# An Antibody Fv Against a Mu C-Terminal Domain-Containing Protein

The target was a transposase-like Mu C-terminal domain-containing protein from unclassified Sulfuricurvum, and the binder was an antibody Fv made of a heavy (VH) and a light (VL) variable domain. Every structure and every outcome below was computed from structure prediction, and none has been confirmed by experiment.

Target sequence: MSAVPSYSPIIREVVNGGVTFNNQRYEHEELHGYEGSDVKLDLEIDVDTEKECFRIYTMFDDEICVIEIGDVESIGELS

Starting design: VH: DVQLQESGPGLVKPSQSLSLTCSVTGYSITGGVLWSWIRQFPGNKLEWMGYINHKGKTLFNPSLKSRFSITRDTSKNQFFLKLNSVTTEDTATYYCTRGDDKRSAIDFWGQGTSVTVSS VL: DIQLTQTTSSLSASLGDRVTISCRASQDVYRYLNWYQQKPDGTVKLLIYYASNLHSGVPSRFTASGSGRDYSLAISNLEQEDIATYFCQQGLDTPLTFGGGTKLEIK

Here is the predicted structure of the unmutated complex.
């Protein structure tokens, strides 16, 4: 019996230089070159700054940019 | 009209290095796409080897470990494969390709060049 | 790594037939599944991207569908030029991977 968990990628379309996650919009100048494309978002916590970030990749895993979300203490979670 | 053409030796001895050139016409290799190598073994199995992007950054198939590299010469509009320490298991047809990561597809392929690794 | 299985390694059909080629992924690929045609001389062309989108210049007798793990390519009104090997490829995660191919012959 196999119950191996599946990890779903976070995939979003770039619109006007940004992506939307949990009803919040995140923008970056590097995203304008990917208008209309699907991109992958990876949520990270920068251990030095203790800030949540999205590291954003093309579908072929080429890194586009990093967007800081906020301090881990003040946010507490991703919604 | 984008065209990709592989060139290089068709025969390489074991333990030597394989070097191949992809010449690109009709599109600048500094454009916002991915320049890739894919090889096809006897028996039809295709293996994606990796890419070099428009900024010169690379990503390789872990199966190739540290043996494989991709470089480019933007003035000649060419990119290159180097595969070190080859064995007979590296015998394959090698394709250079263009990856369109906006459509998540490999939209142009070279004609392929046959490489045999043999004593 | 995501494995793609094309259980039919070869098939034979007549001119004018409709054939269907199947591809099953080892996990959900969220429709990031492409199809390629490799002619006998070794040339390779993109046919379908994102499960069902027809690449520019590809005849409309090529269609494709699928979701989750299960995908298919259909060729209607088979013509002599359709003699080729057909490969699926997943574009969800690196390393990018291909199915083992399905060789189509016209009898």
């Amino acid at each position: 019996m196999s119950a191996v968990p599946s990890y779903s990628p976070i995939i979003r379309e770039v619109v006007n230089g940004g992506v939307t996650f949990n009803n919040q919009r995140y923008e970056h100048e590097e995203l304008h070159g990917y208008e209309g494309s699907d991109v992958k978002l990876d949520l990270e916590i920068d251990v030095d700054t203790e800030k949540e970030c999205f590291r954003i990749y093309t579908m072929f895993d080429d890194e586009i940019c990093v967007i800081e979300i906020g301090d881990v203490e003040s946010i507490g979670e991703l919604s | 009209d984008v065209q990709l053409q592989e060139s290089g030796p068709g025969l390489v001895k074991p333990s030597q290095s394989l070097s191949l050139t992809c010449s690109v016409t009709g599109y600048s290799i500094t454009g916002g796409v991915l320049w890739s190598w894919i090889r096809q073994f006897p028996g039809n199995k295709l293996e994606w080897m990796g890419y070099i992007n428009h900024k010169g950054k690379t990503l390789f198939n872990p199966s190739l470990k540290s043996r494989f590299s991709i470089t480019r010469d933007t003035s000649k509009n060419q990119f290159f494969l180097k595969l070190n320490s080859v064995t007979t298991e590296d015998t394959a047809t090698y394709y250079c390709t263009r990856g369109d990561d906006k459509r998540s597809a490999i939209d142009f392929w070279g004609q392929g060049t046959s490489v045999t690794v043999s004593s | 790594d995501i494995q793609l299985t094309q259980t039919t390694s070869s098939l034979s059909a007549s001119l004018g037939d409709r054939v269907t080629i199947s591809c099953r992924a080892s996990q959900d690929v969220y429709r990031y599944l492409n199809w390629y045609q490799q002619k006998p001389d070794g040339t390779v062309k993109l046919l379908i991207y994102y499960a069902s989108n027809l690449h520019s210049g590809v005849p409309s007798r090529f269609t494709a569908s699928g979701s989750g793990r299960d995908y298919s390519l259909a060729i209607s009104n088979l013509e002599q030029e359709d003699i080729a090997t057909y490969f699926c490829q997943q574009g969800l995660d690196t390393p990018l991977t291909f199915g083992g191919g399905t060789k189509l012959e016209i009898k």

Residues are numbered sequentially along each chain, so antibody numbering schemes do not apply.

In the starting model, both chains met the target loop running from T58 to D62. VH L34 and Y51 packed on target F60 and D62, and the Y51 side chain hydrogen-bonded to the backbone of F60, D61 and D62. VH N53 hydrogen-bonded to D62, and VH K55 formed a salt bridge with E30. From the VL side, L96 packed on F60, T94 held D61, Y32 packed on I11, D38 and M59 while hydrogen-bonding to D38, and the backbone of L92 hydrogen-bonded to K40. Two binder aspartates, VH D101 and VL D93, sat near the like-charged target residues D62 and D61.

Each round tested substitutions on the working design, the best design up to that point.

## 1. VH D101S + VL G91Y

VH D101, in CDR-H3, hydrogen-bonded to target T58 and packed on T58 and F60, with its negative charge close to D62. VL G91, in CDR-L3, made only marginal contact with M59 and F60. Relative to the starting design, the pair was predicted to make a better binder of the target, and it became the working design. S101 kept only its packing on T58, while Y91 packed on M59 and F60. Some neighboring contacts disappeared, including VH K102 on Y34 and VL Y30 on P9. Relief of the charge repulsion near D62 probably helped, though the two changes were not separated.

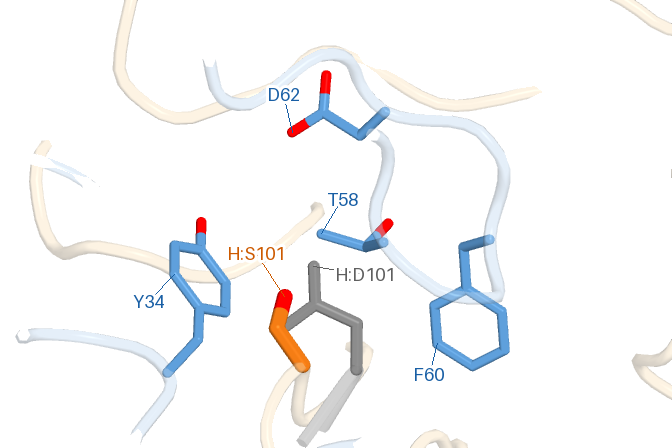
Close-up of VH D101S with target residues Y34, T58, F60 and D62; the old side chain is gray, the new one orange and the target blue. Only one of the repeated predictions is pictured each time, with dashes for its possible hydrogen bonds; the text follows the consensus of the predictions, so the two can differ.

## 2. VH L34K + VH Y51W + VH K102H + VL D93K

VH L34 packed on target F60 and D62, and Y51 hydrogen-bonded to the backbone of F60, D61 and D62. The backbone of VH K102 hydrogen-bonded to S37. VL D93 packed on Y7 and lay near D61. Engineered into the working design, the four substitutions were predicted to loosen binding to the target greatly, so the working design stood. The model gave no reliable placement for the new side chains, so their contacts cannot be read. One possible factor was the exchange of a nonpolar leucine beside F60 for a charged lysine.

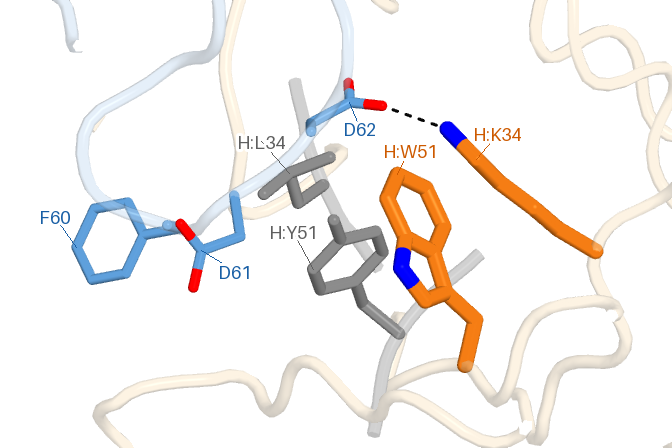
Close-up of VH Y51W and VH L34K with target residues F60, D61 and D62.

## 3. VH G32I + VH G99L + VH S101P + VL Y30I

VH G32, in CDR-H1, had no lasting target contact, and G99, in CDR-H3, only grazed F60. VH S101 packed on T58, and VL Y30, in CDR-L1, lightly touched Y7 and S8. Predicted affinity after the four substitutions stood above that of the working design, which they replaced. I32 packed on target Y34, L99 on F60, and P101 on both Y34 and T58. VL I30 made no steady contact, and VH S104 lost its packing on F60. The added nonpolar surface against Y34 and F60 likely contributed, but the group was tested only as a whole.

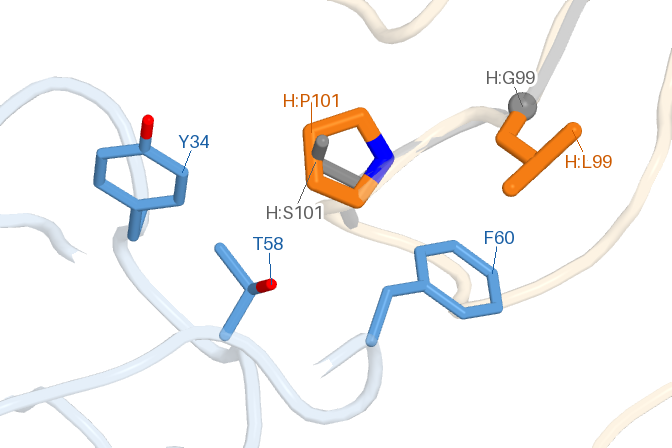
Close-up of VH S101P and VH G99L with target residues Y34, T58 and F60.

## 4. VH N53T + VL T94S

VH N53, in CDR-H2, packed on target D62 and hydrogen-bonded to it. VL T94, in CDR-L3, packed on F60 and D61 and hydrogen-bonded to D61. This pair, compared with the working design, was predicted to reduce affinity for the target severely, and it was not carried forward. T53 still packed on D62 but without the hydrogen bond. S94 kept its hydrogen bond to D61 but lost its packing. VH Y51 also lost its bond to the D61 backbone. The loss of polar contacts along D61 and D62 is a likely reason, with the blame shared between the two positions.

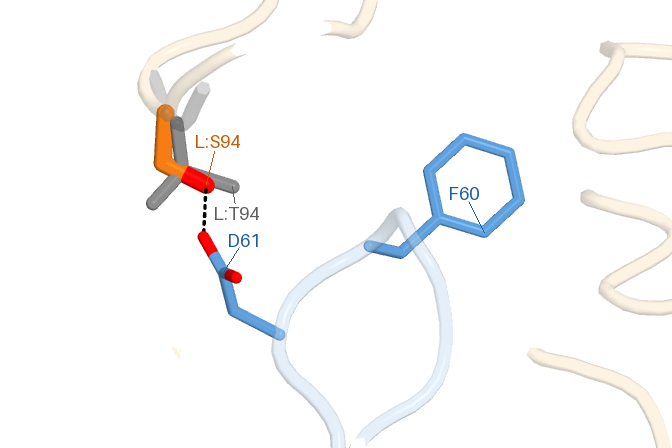
Close-up of VL T94S with target residues F60 and D61.

## 5. VH I32F + VH L34Y + VH Y51I + VL T94L

VH I32 packed on target Y34, and L34 on F60 and D62. VH Y51 packed on the same two residues and hydrogen-bonded to the backbone of F60, D61 and D62. VL T94 packed on F60 and D61 and hydrogen-bonded to D61. For this variant, predicted affinity for the target relative to the working design fell, and the working design was retained. F32 packed on G33 and Y34, and Y34 in VH gained hydrogen bonds to T58 and D62. I51, however, only brushed F60, and L94 packed without a hydrogen bond. Isoleucine's side chain cannot hydrogen-bond, which plausibly outweighed the gains.

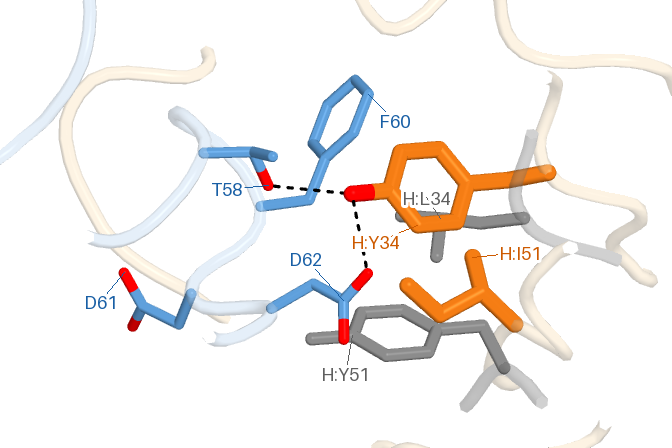
Close-up of VH L34Y and VH Y51I with target residues T58, F60, D61 and D62.

## 6. VL Y32F + VL Y91F

VL Y32, in CDR-L1, packed on target I11 and M59 and hydrogen-bonded to D38. VL Y91 packed on M59 and F60. In the double variant, the modelled bond with the target was weaker than in the working design, which stayed in place. F32 kept its packing but lost the hydrogen bond to D38, and F91 kept M59 but not F60. VL Y50 gained a hydrogen bond to D38, and VH S104 packed on M59. Both substitutions removed a polar hydroxyl, but the contacts do not show which loss mattered.

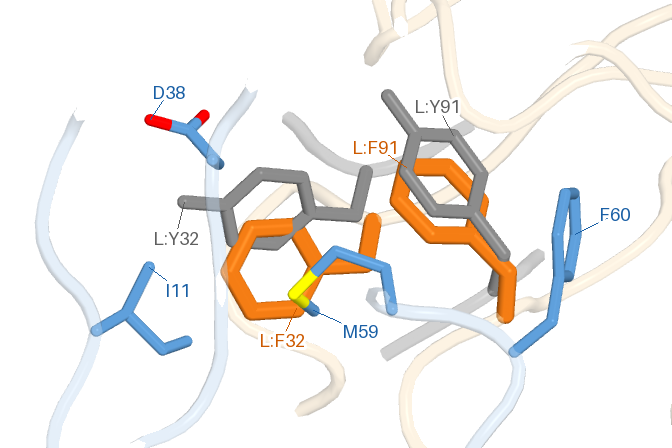
Close-up of VL Y32F and VL Y91F with target residues I11, D38, M59 and F60.

## 7. VH S104A + VL D93S

VH S104, in CDR-H3, made slight contact with target M59 and F60. VL D93 placed its negative charge near D61. Relative to the working design, the pair was predicted to make an equivalent binder of the target, and the working design did not change. A104 made the same slight contact, and S93 lightly touched K40 and D61. Neither original side chain had a firm favorable contact to lose, which fits the flat result. Removing the like charge at VL 93 brought no visible gain.

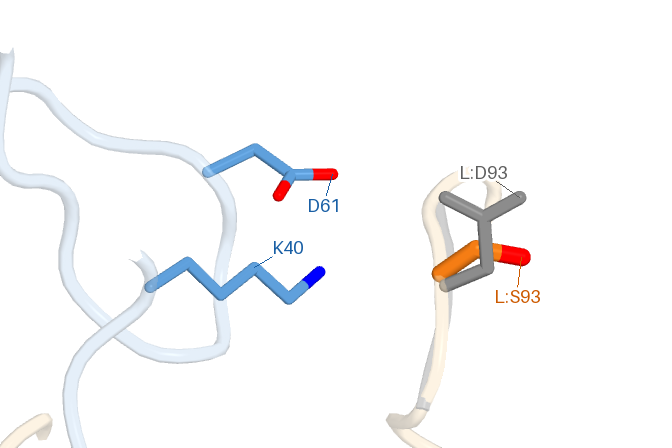
Close-up of VL D93S with target residues K40 and D61.

## 8. VH S104A + VL Y91G

VH S104 again lay loosely against target M59 and F60, while VL Y91 packed on both. Engineered into the working design, this pair was predicted to tighten binding to the target, and it became the new working design. A104 now packed on M59, and VH I32 gained packing on G33. G91 made only marginal contact with M59. A nonpolar alanine suits M59, but the contacts do not explain why giving up the tyrosine's packing did no harm, and the pair's effect cannot be divided.

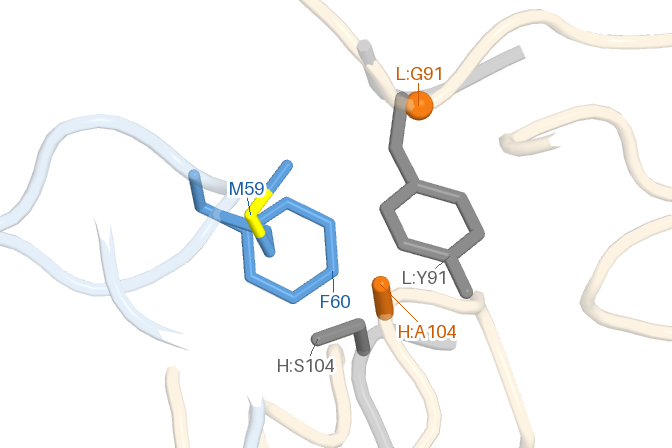
Close-up of VH S104A and VL Y91G with target residues M59 and F60.

## 9. VL L92F + VL D93E

The backbone of VL L92 hydrogen-bonded to target K40, and VL D93 sat near D61. Predicted affinity after the two substitutions stood level with that of the working design, which was kept. F92 preserved the backbone bond and added packing on P9, while E93 lightly touched K40 and D61. The backbone bond does not depend on the side chain, and E93 kept the negative charge, so little of substance had changed.

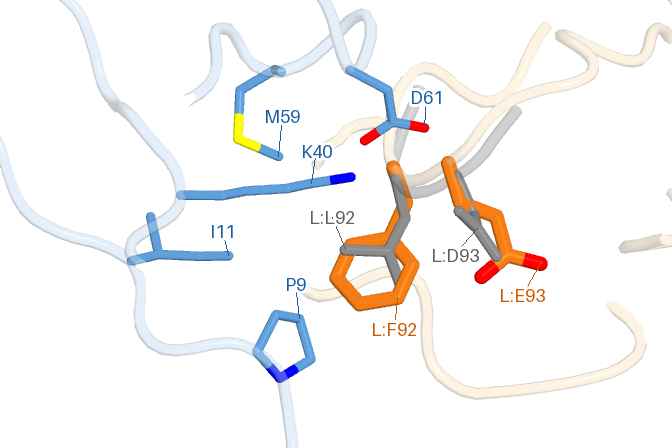
Close-up of VL L92F and VL D93E with target residues P9, I11, K40, M59 and D61.

## 10. VH I32L + VL Y32F

VH I32 packed on target G33 and Y34. VL Y32 packed on I11, D38 and M59 and hydrogen-bonded to D38. This pair, compared with the working design, was predicted to preserve affinity for the target, and the working design carried on. L32 in VH held the same two contacts. F32 in VL kept all of its packing and lost only the hydrogen bond. Leucine and isoleucine are similar in size and polarity, and the ring at VL 32 seemed to matter more than its hydroxyl here.

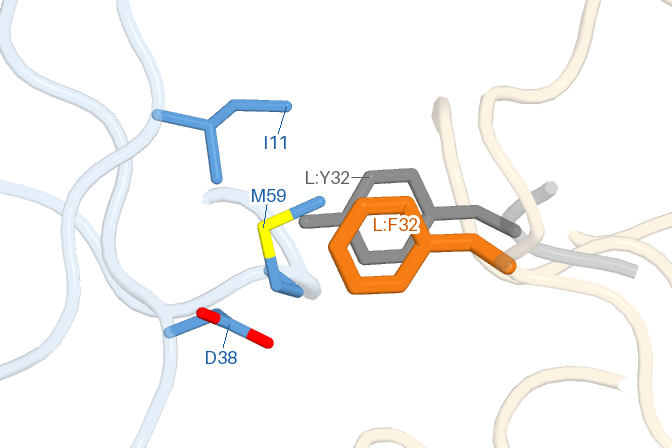
Close-up of VL Y32F with target residues I11, D38 and M59.

## 11. VH Y51I + VH L99W + VH A104F + VL D93H

VH Y51 packed on target F60 and D62 and hydrogen-bonded to the backbone of F60, D61 and D62. VH L99 packed on F60, A104 on M59, and VL D93 lay near D61. For this variant, predicted affinity for the target relative to the working design fell sharply, and the substitutions were dropped. No trustworthy arrangement of the new side chains emerged. The loss of tyrosine's hydrogen bonds at VH 51 may have contributed, but four changes were made at once.

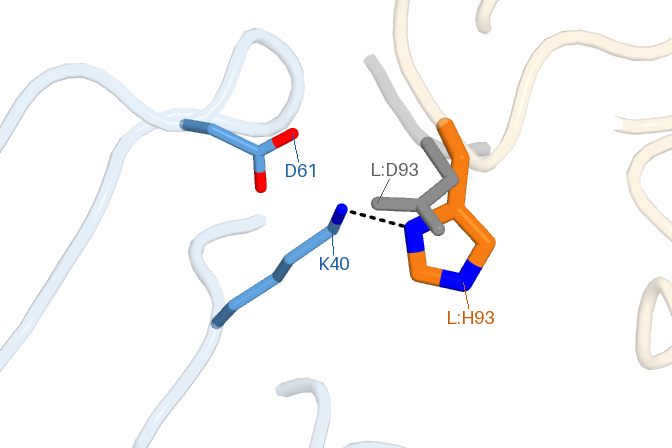
Close-up of VL D93H with target residues K40 and D61.

## 12. VH Y51R + VH L99Y + VH A104G + VL D93N

The same four positions were changed again, with Y51 still bonded to the F60–D62 backbone, L99 on F60, A104 on M59 and VL D93 near D61. In this variant, the modelled bond with the target was much weaker than in the working design, which remained. R51 formed a salt bridge with D62 and kept hydrogen bonds to the backbone of F60 and D61. Y99 still packed on F60, and N93 touched K40 and D61 lightly. G104 lost M59, and VH P101 lost T58. Glycine has no side chain to cover M59, a possible part of the loss that the new salt bridge did not offset.

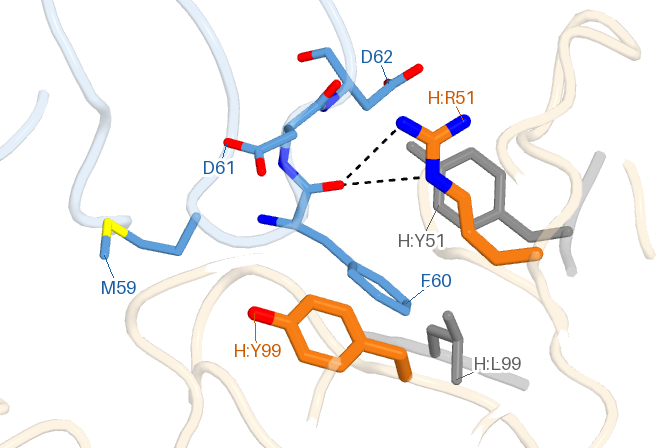
Close-up of VH Y51R and VH L99Y with target residues M59, F60, D61 and D62.

## 13. VH L34F + VL L96G

VH L34 packed on target F60 and D62, and VL L96, in CDR-L3, packed on F60 from the other chain. Relative to the working design, the pair was predicted to make a far poorer binder of the target, and it went no further. F34 packed on T58 and D62 but no longer on F60, and G96 barely reached F60. VL T94 lost F60 as well. VH K102 gained a hydrogen bond to the backbone of E35, without rescuing the design. The likely reason is that F60 lost much of its nonpolar cover.

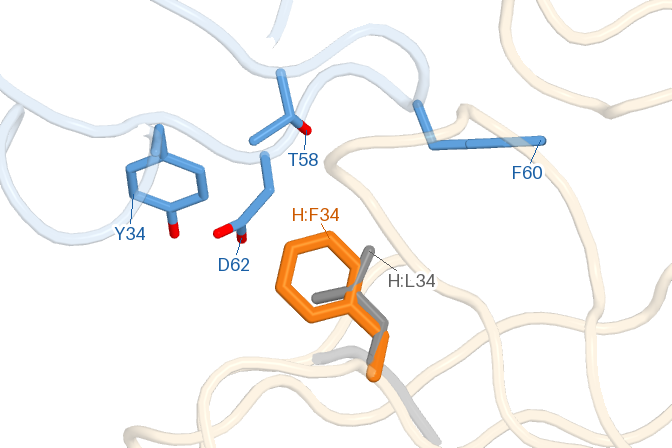
Close-up of VH L34F with target residues Y34, T58, F60 and D62.

## 14. VH L99Y + VH A104M + VL G91Y + VL L92W

VH L99 packed on target F60 and A104 on M59. VL G91 lay at the edge of M59, and the backbone of VL L92 hydrogen-bonded to K40. Engineered into the working design, the four substitutions were predicted to loosen binding to the target greatly, and the working design was left as it was. The new contacts could not be assigned with confidence. All four side chains were larger than those they replaced, so crowding is a reasonable suspicion, though not one the model demonstrates.

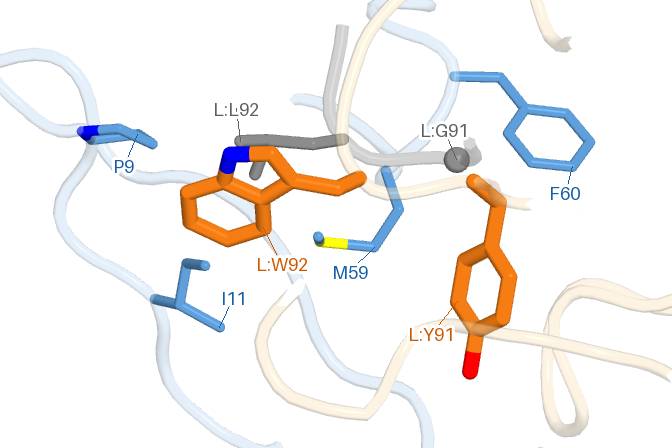
Close-up of VL L92W and VL G91Y with target residues P9, I11, M59 and F60.

## 15. VH Y51W + VL L92N

VH Y51 packed on target F60 and D62 and hydrogen-bonded to the backbone of F60, D61 and D62. The backbone of VL L92 hydrogen-bonded to K40. Predicted affinity after the pair stood level with that of the working design, which was not replaced. W51 kept a hydrogen bond to the F60 backbone and packing on D62, and N92 kept the backbone bond to K40. Tryptophan, like tyrosine, is aromatic and can hydrogen-bond, which may explain why it was tolerated.

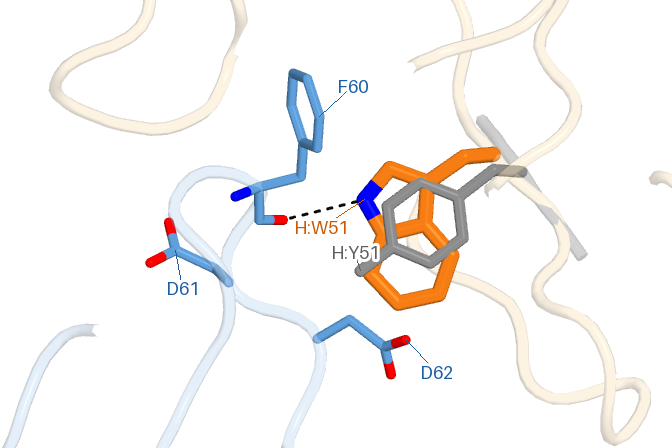
Close-up of VH Y51W with target residues F60, D61 and D62.

## 16. VH I32F + VH D100E + VL Y32I + VL G91P

VH I32 packed on target G33 and Y34, while VH D100, in CDR-H3, only skimmed F60. VL Y32 packed on I11, D38 and M59 and hydrogen-bonded to D38, and VL G91 was marginal to M59. This combination, compared with the working design, was predicted to reduce affinity for the target severely, and it was set aside. F32 in VH lost Y34, and E100 still only skimmed F60. I32 in VL kept M59 alone, while P91 packed on F60. Isoleucine lacks the aromatic ring that had covered I11 and D38, a probable contributor among the four.

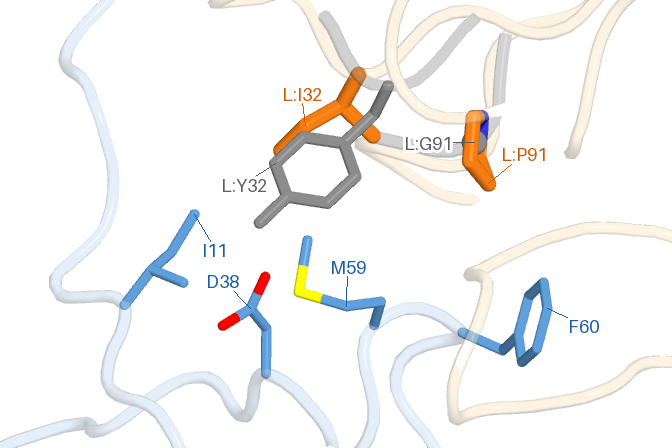
Close-up of VL Y32I and VL G91P with target residues I11, D38, M59 and F60.

## 17. VH Y51H + VH D100M + VH K102T + VH A104W

VH Y51 held the F60–D62 backbone through hydrogen bonds, and A104 packed on target M59. VH D100 lightly touched F60, and K102 did the same with G33, E35 and S37. For this variant, predicted affinity for the target relative to the working design fell sharply, and the working design was unchanged. The model offered no dependable contacts for the new side chains. Tryptophan is far bulkier than the alanine it replaced at VH 104 and may not have fitted, but the other three changes could also have contributed.

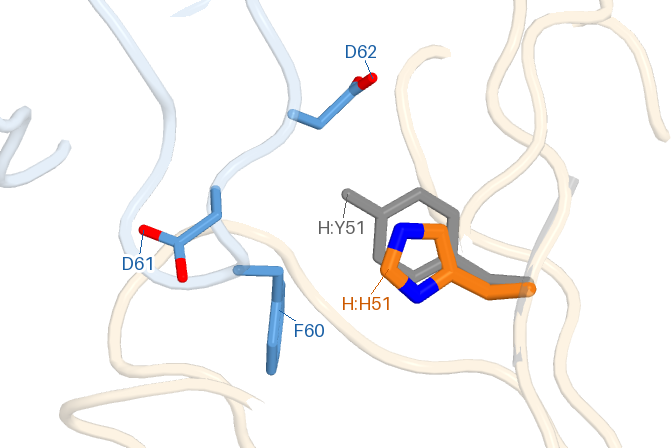
Close-up of VH Y51H, with the variant laid onto the earlier design's pose, and target residues F60, D61 and D62.

## 18. VH L59F + VL G91Y

VH L59, in CDR-H2, lightly touched target F60 and D61, and VL G91 was again marginal to M59. In the double variant, the modelled bond with the target was much weaker than in the working design, which was kept. F59 had no steady contact. Y91 packed on M59 and F60, yet VH I32 lost G33 and the backbone of VL T94 lost its hydrogen bond to D61. That lost bond may be part of the reason, but the contacts do not fully account for so large a drop.

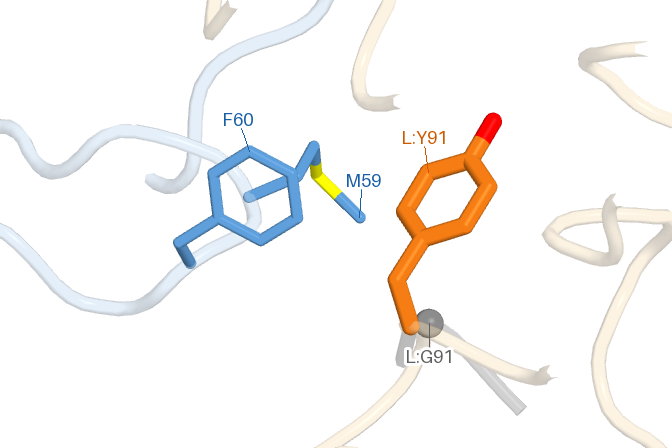
Close-up of VL G91Y with target residues M59 and F60.

## The best design

The best design was the one set in round 8. It differed from the start by VH G32I, G99L, D101P and S104A and by VL Y30I, and its predicted affinity stood far above that of the starting design.

Final design: VH: DVQLQESGPGLVKPSQSLSLTCSVTGYSITGIVLWSWIRQFPGNKLEWMGYINHKGKTLFNPSLKSRFSITRDTSKNQFFLKLNSVTTEDTATYYCTRLDPKRAAIDFWGQGTSVTVSS VL: DIQLTQTTSSLSASLGDRVTISCRASQDVIRYLNWYQQKPDGTVKLLIYYASNLHSGVPSRFTASGSGRDYSLAISNLEQEDIATYFCQQGLDTPLTFGGGTKLEIK

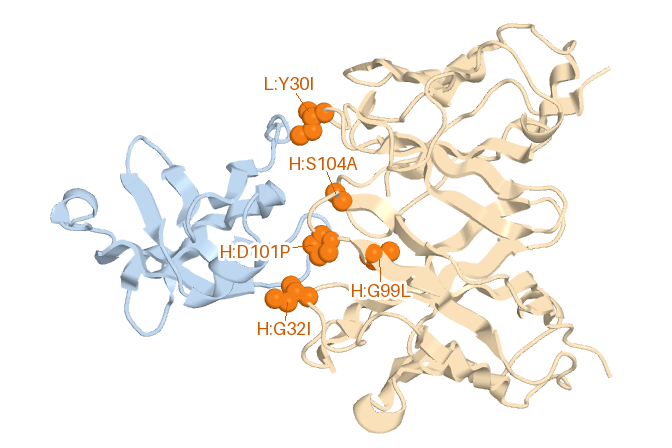
The whole final complex, with the target pale blue, the binder pale orange and the side chains that differ from the start shown as orange spheres.

## What this target wants from a binder

The predictions favor a nonpolar grip on target F60, supplied by VH L34, VH L99 and VL L96. Every variant that changed VH L34 or VL L96 was predicted to be weaker, though always alongside other changes. VH 32 favors a medium-sized aliphatic residue against G33 and Y34: isoleucine and leucine scored alike, while phenylalanine appeared only in weaker combinations.

Beside F60, the D61–D62 stretch calls for hydrogen bonding. At VH 51, tyrosine is the safest choice. Tryptophan was tolerated in one pairing, whereas isoleucine, arginine and histidine appeared only in losing groups. VH N53 and VL T94 are best kept, though their individual shares are unresolved. VH K55 kept its salt bridge with E30 and was never tested.

Around M59, a small nonpolar residue is favored at VH 104. Alanine served well, while glycine, methionine, phenylalanine and tryptophan all came in much weaker groups. VL 32 favors an aromatic residue: phenylalanine could stand in for tyrosine in one background, but isoleucine fared badly in company. Glycine suits VL 91 in the final design. Tyrosine there was part of an early gain but of later losses, so its value appears to depend on its surroundings.

VL 92 is forgiving, because its contact with K40 comes from the backbone, although tryptophan appeared in a failed group. At VL 93, serine and glutamate were neutral, so removing the like charge near D61 is no assured gain. At VH 101, the predictions favor proline against Y34 and T58 over an aspartate facing D62. The main things to avoid are stripping nonpolar cover from F60, giving up the hydrogen bonds along D61 and D62, and forcing bulk in beside M59.